# Antibody replacements against a bacterial uracil DNA glycosylase

The target is a bacterial protein of the uracil DNA glycosylase superfamily.

Target sequence: MPTLSQIKNAIMADPQNRTFTERGIEPLFAAPTSARINIVGQAPGVKAEQTRLYWNDKSGDRLREWLGVDREIFYHSDLFAVIPMDFYYPGKGKSGDLPPRKGFAEKWHPHILADLPNIELTILIGHYAQKYYLPENTLNVTETVKIT

Starting antibody Fv, numbered sequentially along each chain: VH: DVQLQESGPSLVKPSQTLSLTCSVTGDSIRRHIMSWIRKFPGNRLEYMGFVHHLGKPKYNPSLKSRISITRDTSKNQYYLDLNSVTTEDTATYYCANFPPEYWGQGTLVTVSA VL: DIVLTQSPATLSVTPGNSVSLSCRASQSVVTILHWYQQKSHESPRLLIKYASQSESGIPSRFSGSGSGTDFTLSINSVETEDFGMYFCQQGFYTPFTFGGGTKLEIK

The two are predicted to dock like this:
């Protein structure tokens, strides 16, 4: 059983993430083994990187409202895993934030998910999460996918 | 605990499709990433692919035009189809979880005219 | 594809002695490397995952070490039930790959 810290250390040791590690930036994700709900977003934004706290912005406020939970429950109840398509802020492009790095989720998500035996519901937020997880012939609209 | 059992034909003719079933007991396949792995004569192992817990498969590129991994969550089974087989596809076929910790017993499939 | 080279191909040992089995990756797999034992007519058995983590129920005489490209499976005081094939497997880059194996046999 790899611990969360062993997987985190392996992510930080990956050459793909070297510049983040050299800058003292750690991957932003959460995978408590007791988690029952997995939230898959795109990538941390600049505020999430700066505060070292995922979903710490207006989008997070809307997500928590939609879920019916306050910040204490969202961050500290161990009910949620938070496993985005990239665990690092990918930087700014010409018209907004860059997309999650291609291949990041493919490399890391299987190892993290293998150690989450209690997930009952997976919430896929945005096109990149839906494309990675949903079979090719599925929806063209945003929706929640339930595991039960 | 999770248990895995392969089933299917032991003999397949060249150019046909090899179809195998993995039956899973002890937990729902919805909660697991499940793999197909084969062992050739001479002790060479090949990781063929896996299916994510939401049903999306990932294939070894050497097989991608011939392989299909699917599942039926109501039967708690997942499946391997390998098209256009040749004698080089003769192997023992295993299903397993991810990382491969629990393995089925394996089923030998011989491809012969 | 990542090539895993296992050496030696065959290792003869008298029970009670200690051995080390080598697995070298063609490029870094960080620590995402697993070790399996397979005896005749049996399915593979996971011994060590993520380079150094012992699987539940595996005797303490088995241990793993290494990172990057060089990995070792150590067996202290080999017992007669330890004879068989040993494979390493990387799970870092798709497609995942196995080494060619080391046969551990009685001297």
């Amino acid at each position: 059983m790899p611990t969360l810290s062993q997987i985190k250390n392996a992510i930080m040791a990956d050459p793909q993430n070297r510049t983040f590690t050299e800058r003292g930036i750690e991957p932003l994700f959460a995978a408590p083994t007791s988690a029952r709900i997995n939230i898959v977003g795109q990538a941390p934004g600049v505020k999430a990187e700066q505060t070292r706290l995922y979903w710490n912005d207006k989008s997070g406020d809307r997500l928590r409202e939609w879920l019916g939970v306050d910040r204490e429950i969202f961050y500290h109840s161990d009910l949620f895993a938070v496993i985005p398509m990239d665990f690092y802020y990918p930087g700014k492009g010409k018209s907004g934030d860059l997309p999650p790095r291609k291949g990041f989720a493919e490399k890391w998500h299987p190892h993290i998910l293998a150690d989450l035996p209690n997930i009952e519901l997976t919430i896929l937020i945005g096109h990149y999460a839906q494309k990675y997880y949903l079979p090719e012939n599925t929806l063209n609209v945003t929706e929640t996918v339930k595991i039960t | 605990d999770v248990q895995l059992q392969e089933s299917g034909p032991s003999l397949v003719k060249p150019s046909q499709t090899l179809s195998l079933t993995c039956s899973v007991t002890g937990d729902s396949i919805r909660r697991h990433i499940m793999s197909w792995i084969r062992k050739f004569p001479g002790n060479r192992l090949e990781y063929m692919g896996f299916v994510h817990h939401l049903g999306k498969p990932k294939y070894n590129p050497s097989l991608k035009s011939r392989i299909s991994i699917t599942r039926d969550t109501s039967k708690n089974q997942y499946y391997l189809d390998l098209n256009s087989v040749t004698t080089e596809d003769t192997a023992t076929y295993y299903c397993a979880n991810f990382p491969p910790e629990y393995w089925g017993q394996g089923t030998l499939v011989t491809v012969s005219a | 594809d990542i090539v895993l080279t296992q050496s030696p191909a065959t290792l003869s040992v008298t029970p009670g002695n200690s051995v080390s089995l080598s697995c070298r990756a063609s490029q870094s797999v960080v620590t995402i490397l697993h070790w399996y034992q397979q005896k005749s007519h049996e399915s593979p058995r996971l011994l060590i995952k993520y380079a150094s983590q012992s699987e539940s129920g595996i005797p303490s005489r088995f241990s793993g070490s290494g990172s990057g490209t060089d990995f070792t499976l150590s067996i202290n005081s080999v017992e007669t039930e330890d004879f068989g094939m040993y494979f390493c497997q990387q799970g870092f880059y798709t497609p995942f790959t196995f080494g060619g194996g080391t046969k551990l046999e009685i001297k």

Every structure and binding effect described here is a computational prediction, not a measurement.

## VL V30T

VL V30, in CDR-L1, rests against A10 on a target helix. With threonine here, the interface is predicted to weaken, so the starting design remains the current lead.

T30 still touches A10. Threonine resembles valine in shape but swaps a methyl for a hydroxyl, which probably suits alanine's nonpolar surface less well.

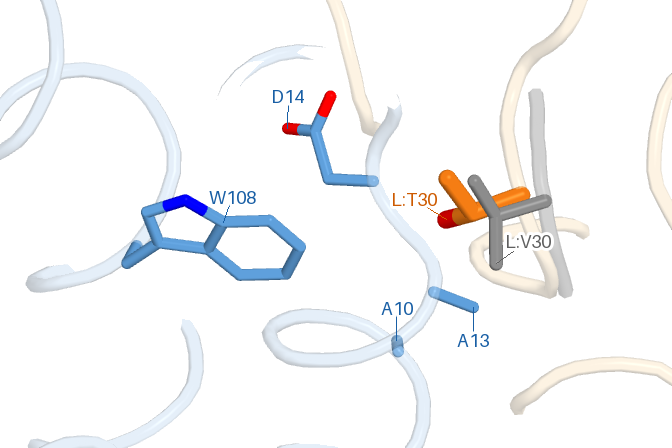
VL V30T near target A10, A13, D14 and W108, with the old side chain gray, the new one orange and target residues blue. Dashes in these pictures mark polar contacts in a single prediction; some don't hold up in repeat predictions, and the text doesn't count them.

## VL T94Q

VL T94, in CDR-L3, has no lasting contact with the target. In modelled binding, T94Q makes the antibody superior to the current lead, and the replacement is carried forward.

Q94 lies against target E106 and hydrogen-bonds to its backbone. The longer side chain apparently lets its amide reach a partner that threonine cannot.

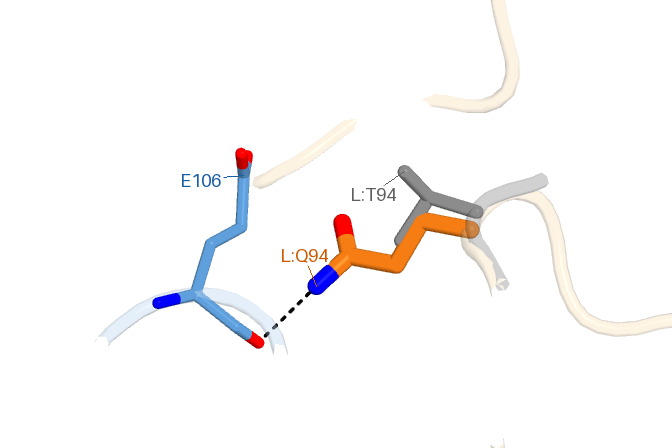
VL T94Q beside target E106.

## VH L54Y

VH L54, in CDR-H2, nestles against target T122, Y133, K146 and T148. The L54Y variant is predicted to bind more weakly than the current lead and is dropped.

Y54 keeps all four neighbours and adds hydrogen bonds to T122 and, through its backbone, K146. Elsewhere, VL Y93 loses target K107. The local contacts do not explain the decline, though a larger, partly polar ring may fit less comfortably than leucine.

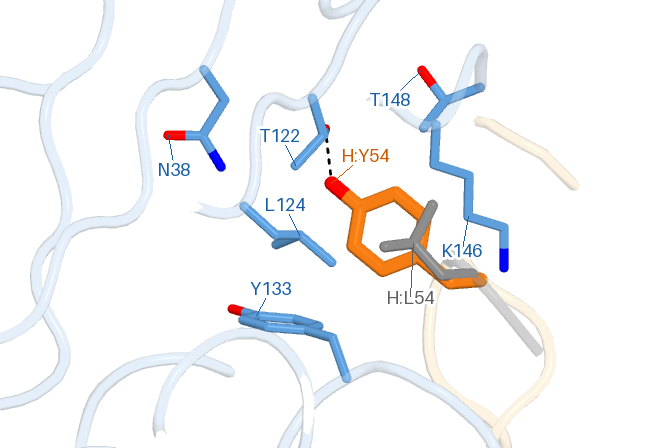
VH L54Y among target T122, L124, Y133, K146 and T148.

## VL V30T with Q94 in place

VL V30 still contacts target A10 in the current lead. Under V30T, the computed interface becomes weaker, and valine stays.

T30 now touches target D14 as well as A10, but forms no hydrogen bond to either. Seeing the same result in two backgrounds supports a preference for a nonpolar side chain here.

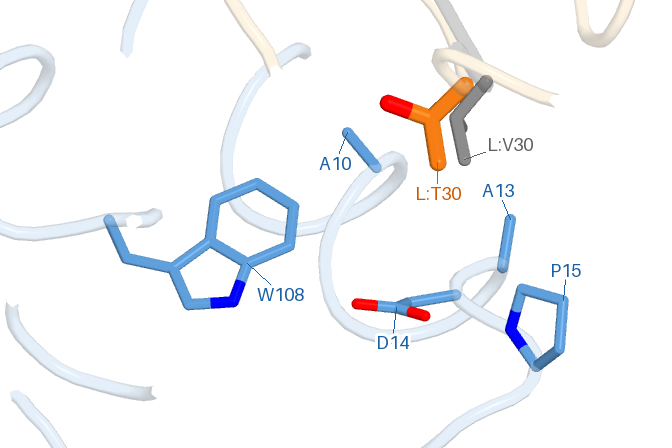
VL V30T near target A10, A13, D14, P15 and W108.

## VL Y50W and VL S52D

In CDR-L2, VL Y50 lies against target T3, I7 and H111, hydrogen-bonding to H111 and, through its backbone, Q6. VL S52 also hydrogen-bonds to Q6. Together, Y50W and S52D are expected to make the binder inferior to the current lead, so neither is kept.

W50 touches P2, I7, A10 and H111 without either of tyrosine's hydrogen bonds, while D52 has no stable partner. The bond from VL Q53 to target T3 also disappears. Losing this polar network could explain the result, but the two replacements' effects cannot be separated.

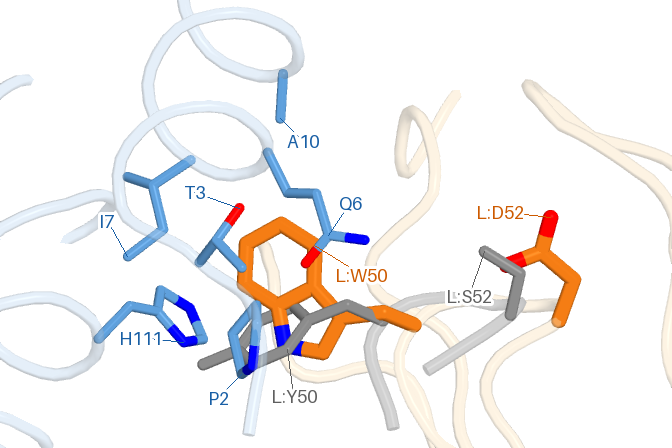
VL Y50W and S52D with target P2, T3, Q6, I7, A10 and H111.

## VL V30Y and VL F92Y

VL V30 touches target A10, while VL F92, in CDR-L3, sits against D14, K107 and W108. The double-tyrosine variant is a weaker predicted binder than the current lead and is set aside.

Y30 trades A10 for A13, bonding to its backbone. Y92 keeps K107 and W108 and hydrogen-bonds to D14. However, VL I32, Y50 and Y93 lose their packing with target W108, H111 and K107, respectively. The new bonds may not repay that loss, though neither replacement can be singled out.

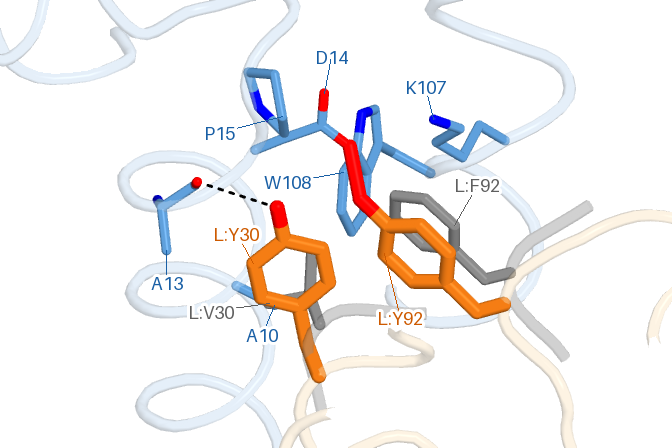
VL V30Y and F92Y near target A10, A13, D14, P15, K107 and W108.

## VH F98D

VH F98, in CDR-H3, presses against target P110 and H111 on a helix. Under F98D, the interface is predicted to become much weaker, and the current lead stands.

D98 holds no consistent contact, and the antibody shifts on the target. VH R30, I33 and H53 lose target T148, P110 and L113, while VH K56 and K58 gain contacts around Y132. Phenylalanine probably anchors the pose by covering two rings, which a short, charged aspartate cannot do.

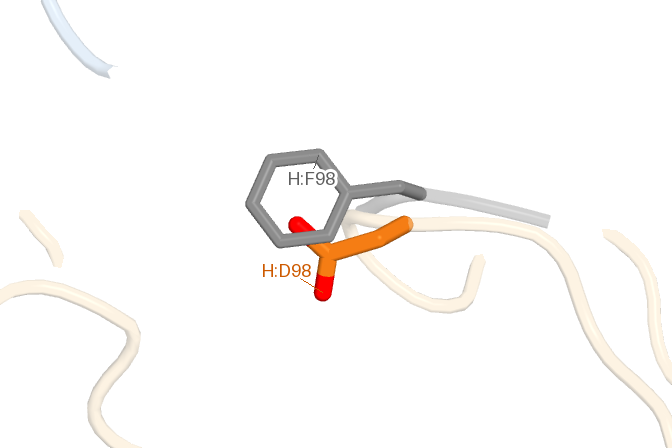
VH F98D, with the previous binder laid onto the new pose and no target residue close enough to draw.

## VL V30T and VL Q53T

VL V30 contacts target A10, and VL Q53, in CDR-L2, both touches and hydrogen-bonds to T3. For predicted binding, this pair of threonines is inferior to the current lead, and both are discarded.

T30 retains A10, while T53 gives up T3 for a hydrogen bond to Q6. Because V30T is unfavorable alone, it could account for the decline, leaving the effect of Q53T uncertain.

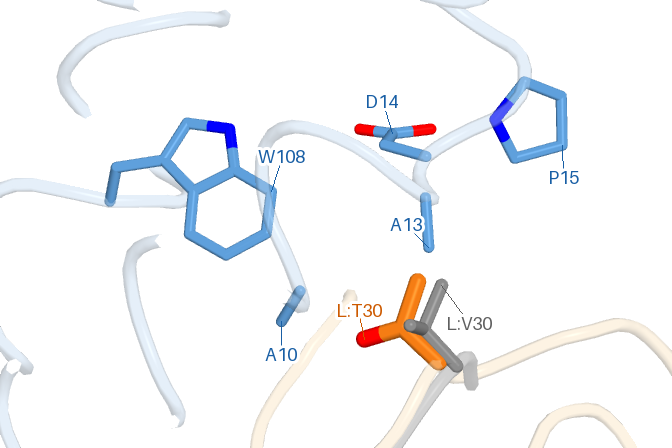
VL V30T near target A10, A13, D14, P15 and W108.

## VH H52M and VL Q53L

VH H52, in CDR-H2, contacts and hydrogen-bonds to target Y132, and VL Q53 does likewise with T3. The variant carrying H52M and Q53L is computed to be a stronger binder and becomes the current lead.

Both hydrogen bonds go, but M52 spans target P110 and Y132, and L53 spreads across P2, T3 and Q6. VH K56 and K58 gain packing on target L134 and Y132, while VH R30 and L54 lose T148 and K146. Broader nonpolar contact plausibly outweighs the losses, although the credit belongs to the pair.

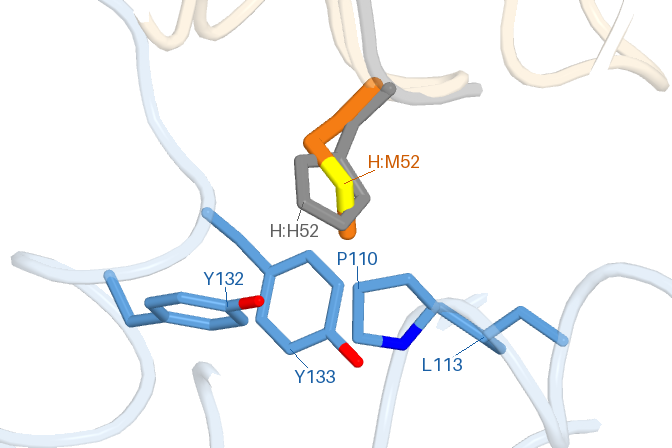
VH H52M among target P110, L113, Y132 and Y133.

## VH K58T

VH K58, in CDR-H2, leans on target Y132. Under K58T, the modelled interface becomes neither stronger nor weaker, so lysine remains.

T58 makes no persistent contact. Nearby VH K56 gains a bond to the Y132 backbone, while a few other contacts lapse. Lysine's touch on Y132 seems dispensable, or is offset by that rearrangement.

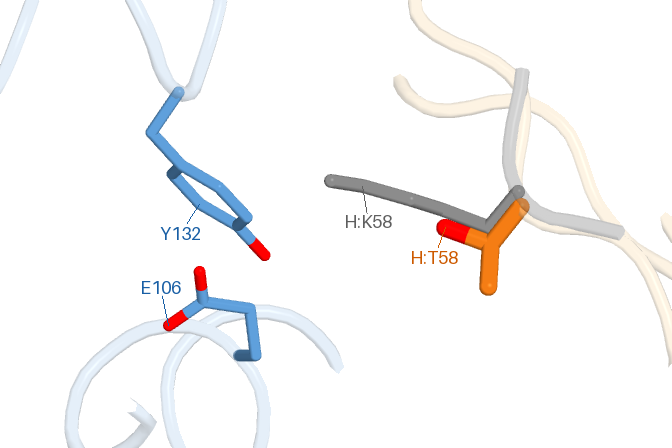
VH K58T with target E106 and Y132.

## VL Y50F

VL Y50 contacts target T3, Q6, I7 and H111, with hydrogen bonds to Q6 and H111. In predicted binding, Y50F is on par with the current lead and is not adopted.

F50 keeps its packing with T3, Q6 and I7 but loses H111 and both hydrogen bonds. This suggests that the ring's fit against the N-terminal helix matters more than those bonds. It also cautions against blaming the Y50W and S52D result on position 50's lost bonds alone.

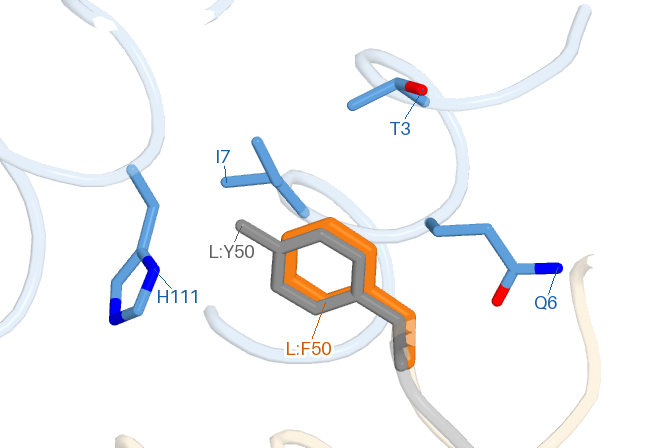
VL Y50F beside target T3, Q6, I7 and H111.

## VL T31I

VL T31, in CDR-L1, only grazes target Q6 and A10. The T31I variant is expected to bind about as well as the current lead, which stays unchanged.

I31 settles against A10, as suits a nonpolar side chain. Other contacts are reshuffled, including VL I32 losing target W108, so any local gain may be cancelled out.

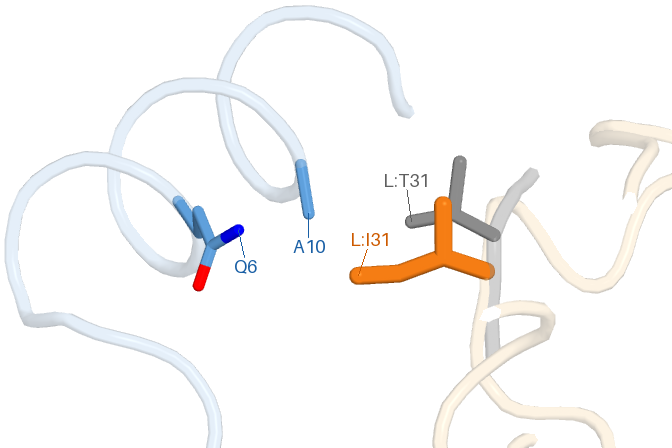
VL T31I near target Q6 and A10.

## VH L54D

In the current lead, VH L54 lies against target T122, on a strand, and Y133. Under L54D, the predicted interface becomes weaker, and leucine is retained.

D54 merely brushes Y133. VH M52 also loses target Y132, and VH K56 exchanges bonds to the K131 and L134 backbones for one to Y132. Taken with L54Y, this suggests a site suited to a medium-sized nonpolar side chain.

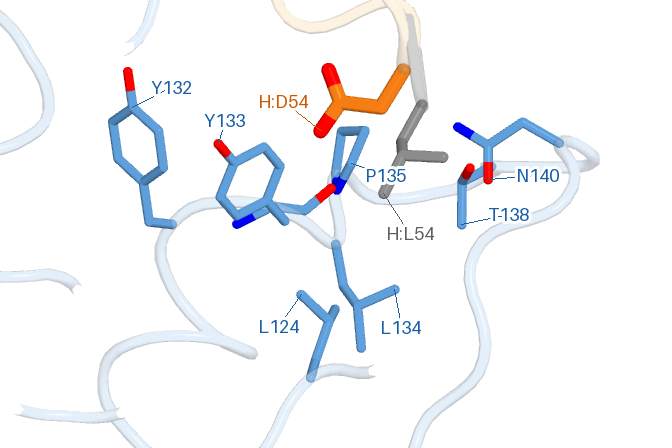
VH L54D near target L124, Y132, Y133, L134 and P135.

## VL Y50R and VL G91R

VL Y50 bridges the target's N-terminal helix and H111, while VL G91, in CDR-L3, hydrogen-bonds to H111 through its backbone. In modelled binding, Y50R with G91R is far inferior to the current lead and is rejected.

R50 bonds to Q6, touches I7 and forms a salt bridge with D115, but loses T3 and H111. R91 keeps the backbone bond and adds packing with H111. Meanwhile, VH M52, VL I32 and VL L53 lose target P110, H111 and P2. Two long, charged side chains may crowd this region, though their individual costs are unknown.

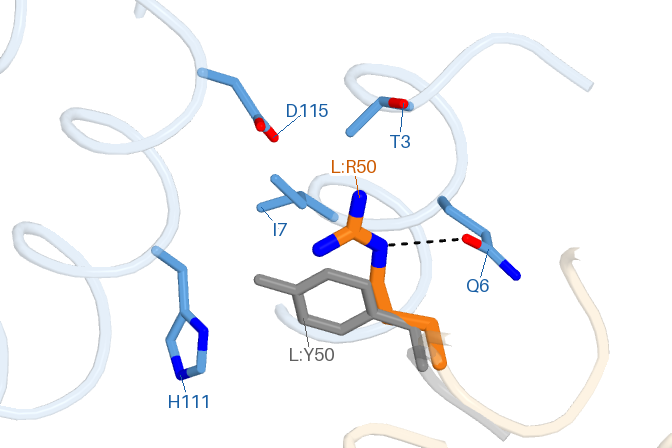
VL Y50R with target T3, Q6, I7, H111 and D115.

## The final design

The best design overall carries VH H52M, VL Q53L and VL T94Q. It is predicted to bind better than the starting antibody, with a confidently modelled interface.

Final sequences: VH: DVQLQESGPSLVKPSQTLSLTCSVTGDSIRRHIMSWIRKFPGNRLEYMGFVMHLGKPKYNPSLKSRISITRDTSKNQYYLDLNSVTTEDTATYYCANFPPEYWGQGTLVTVSA VL: DIVLTQSPATLSVTPGNSVSLSCRASQSVVTILHWYQQKSHESPRLLIKYASLSESGIPSRFSGSGSGTDFTLSINSVETEDFGMYFCQQGFYQPFTFGGGTKLEIK

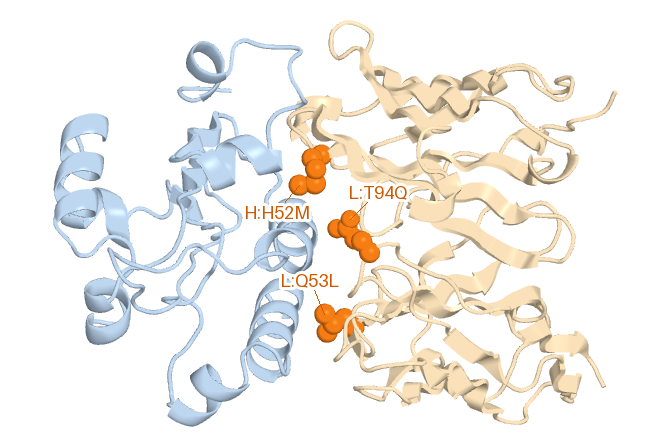
The final complex, with the target pale blue, the binder pale orange and side chains that differ from the start shown as orange spheres.

## What this target wants

The predictions favor nonpolar coverage of the target helix bearing P110 and H111, notably by an aromatic ring at VH 98. VH I33, VL I32 and the VL G91 backbone add to this grip, with VL F92 covering target K107 and W108 nearby. At VL 94, glutamine is favored, reaching the target's E106 backbone.

Along the target's N-terminal helix, the models prefer valine at VL 30 and accept tyrosine or phenylalanine at VL 50. Leucine at VL 53 is favored jointly with methionine at VH 52, which covers target P110 and Y132. Leucine is also preferred at VH 54, against T122 and Y133. VH 58 and VL 31 tolerate the replacements tried.

The predictions argue against aspartate at VH 98, aspartate or tyrosine at VH 54, and threonine at VL 30. They also disfavor the VL pairs Y50W with S52D, V30Y with F92Y, and especially Y50R with G91R. On this surface, an added hydrogen bond or salt bridge looks like a poor trade when it costs existing packing.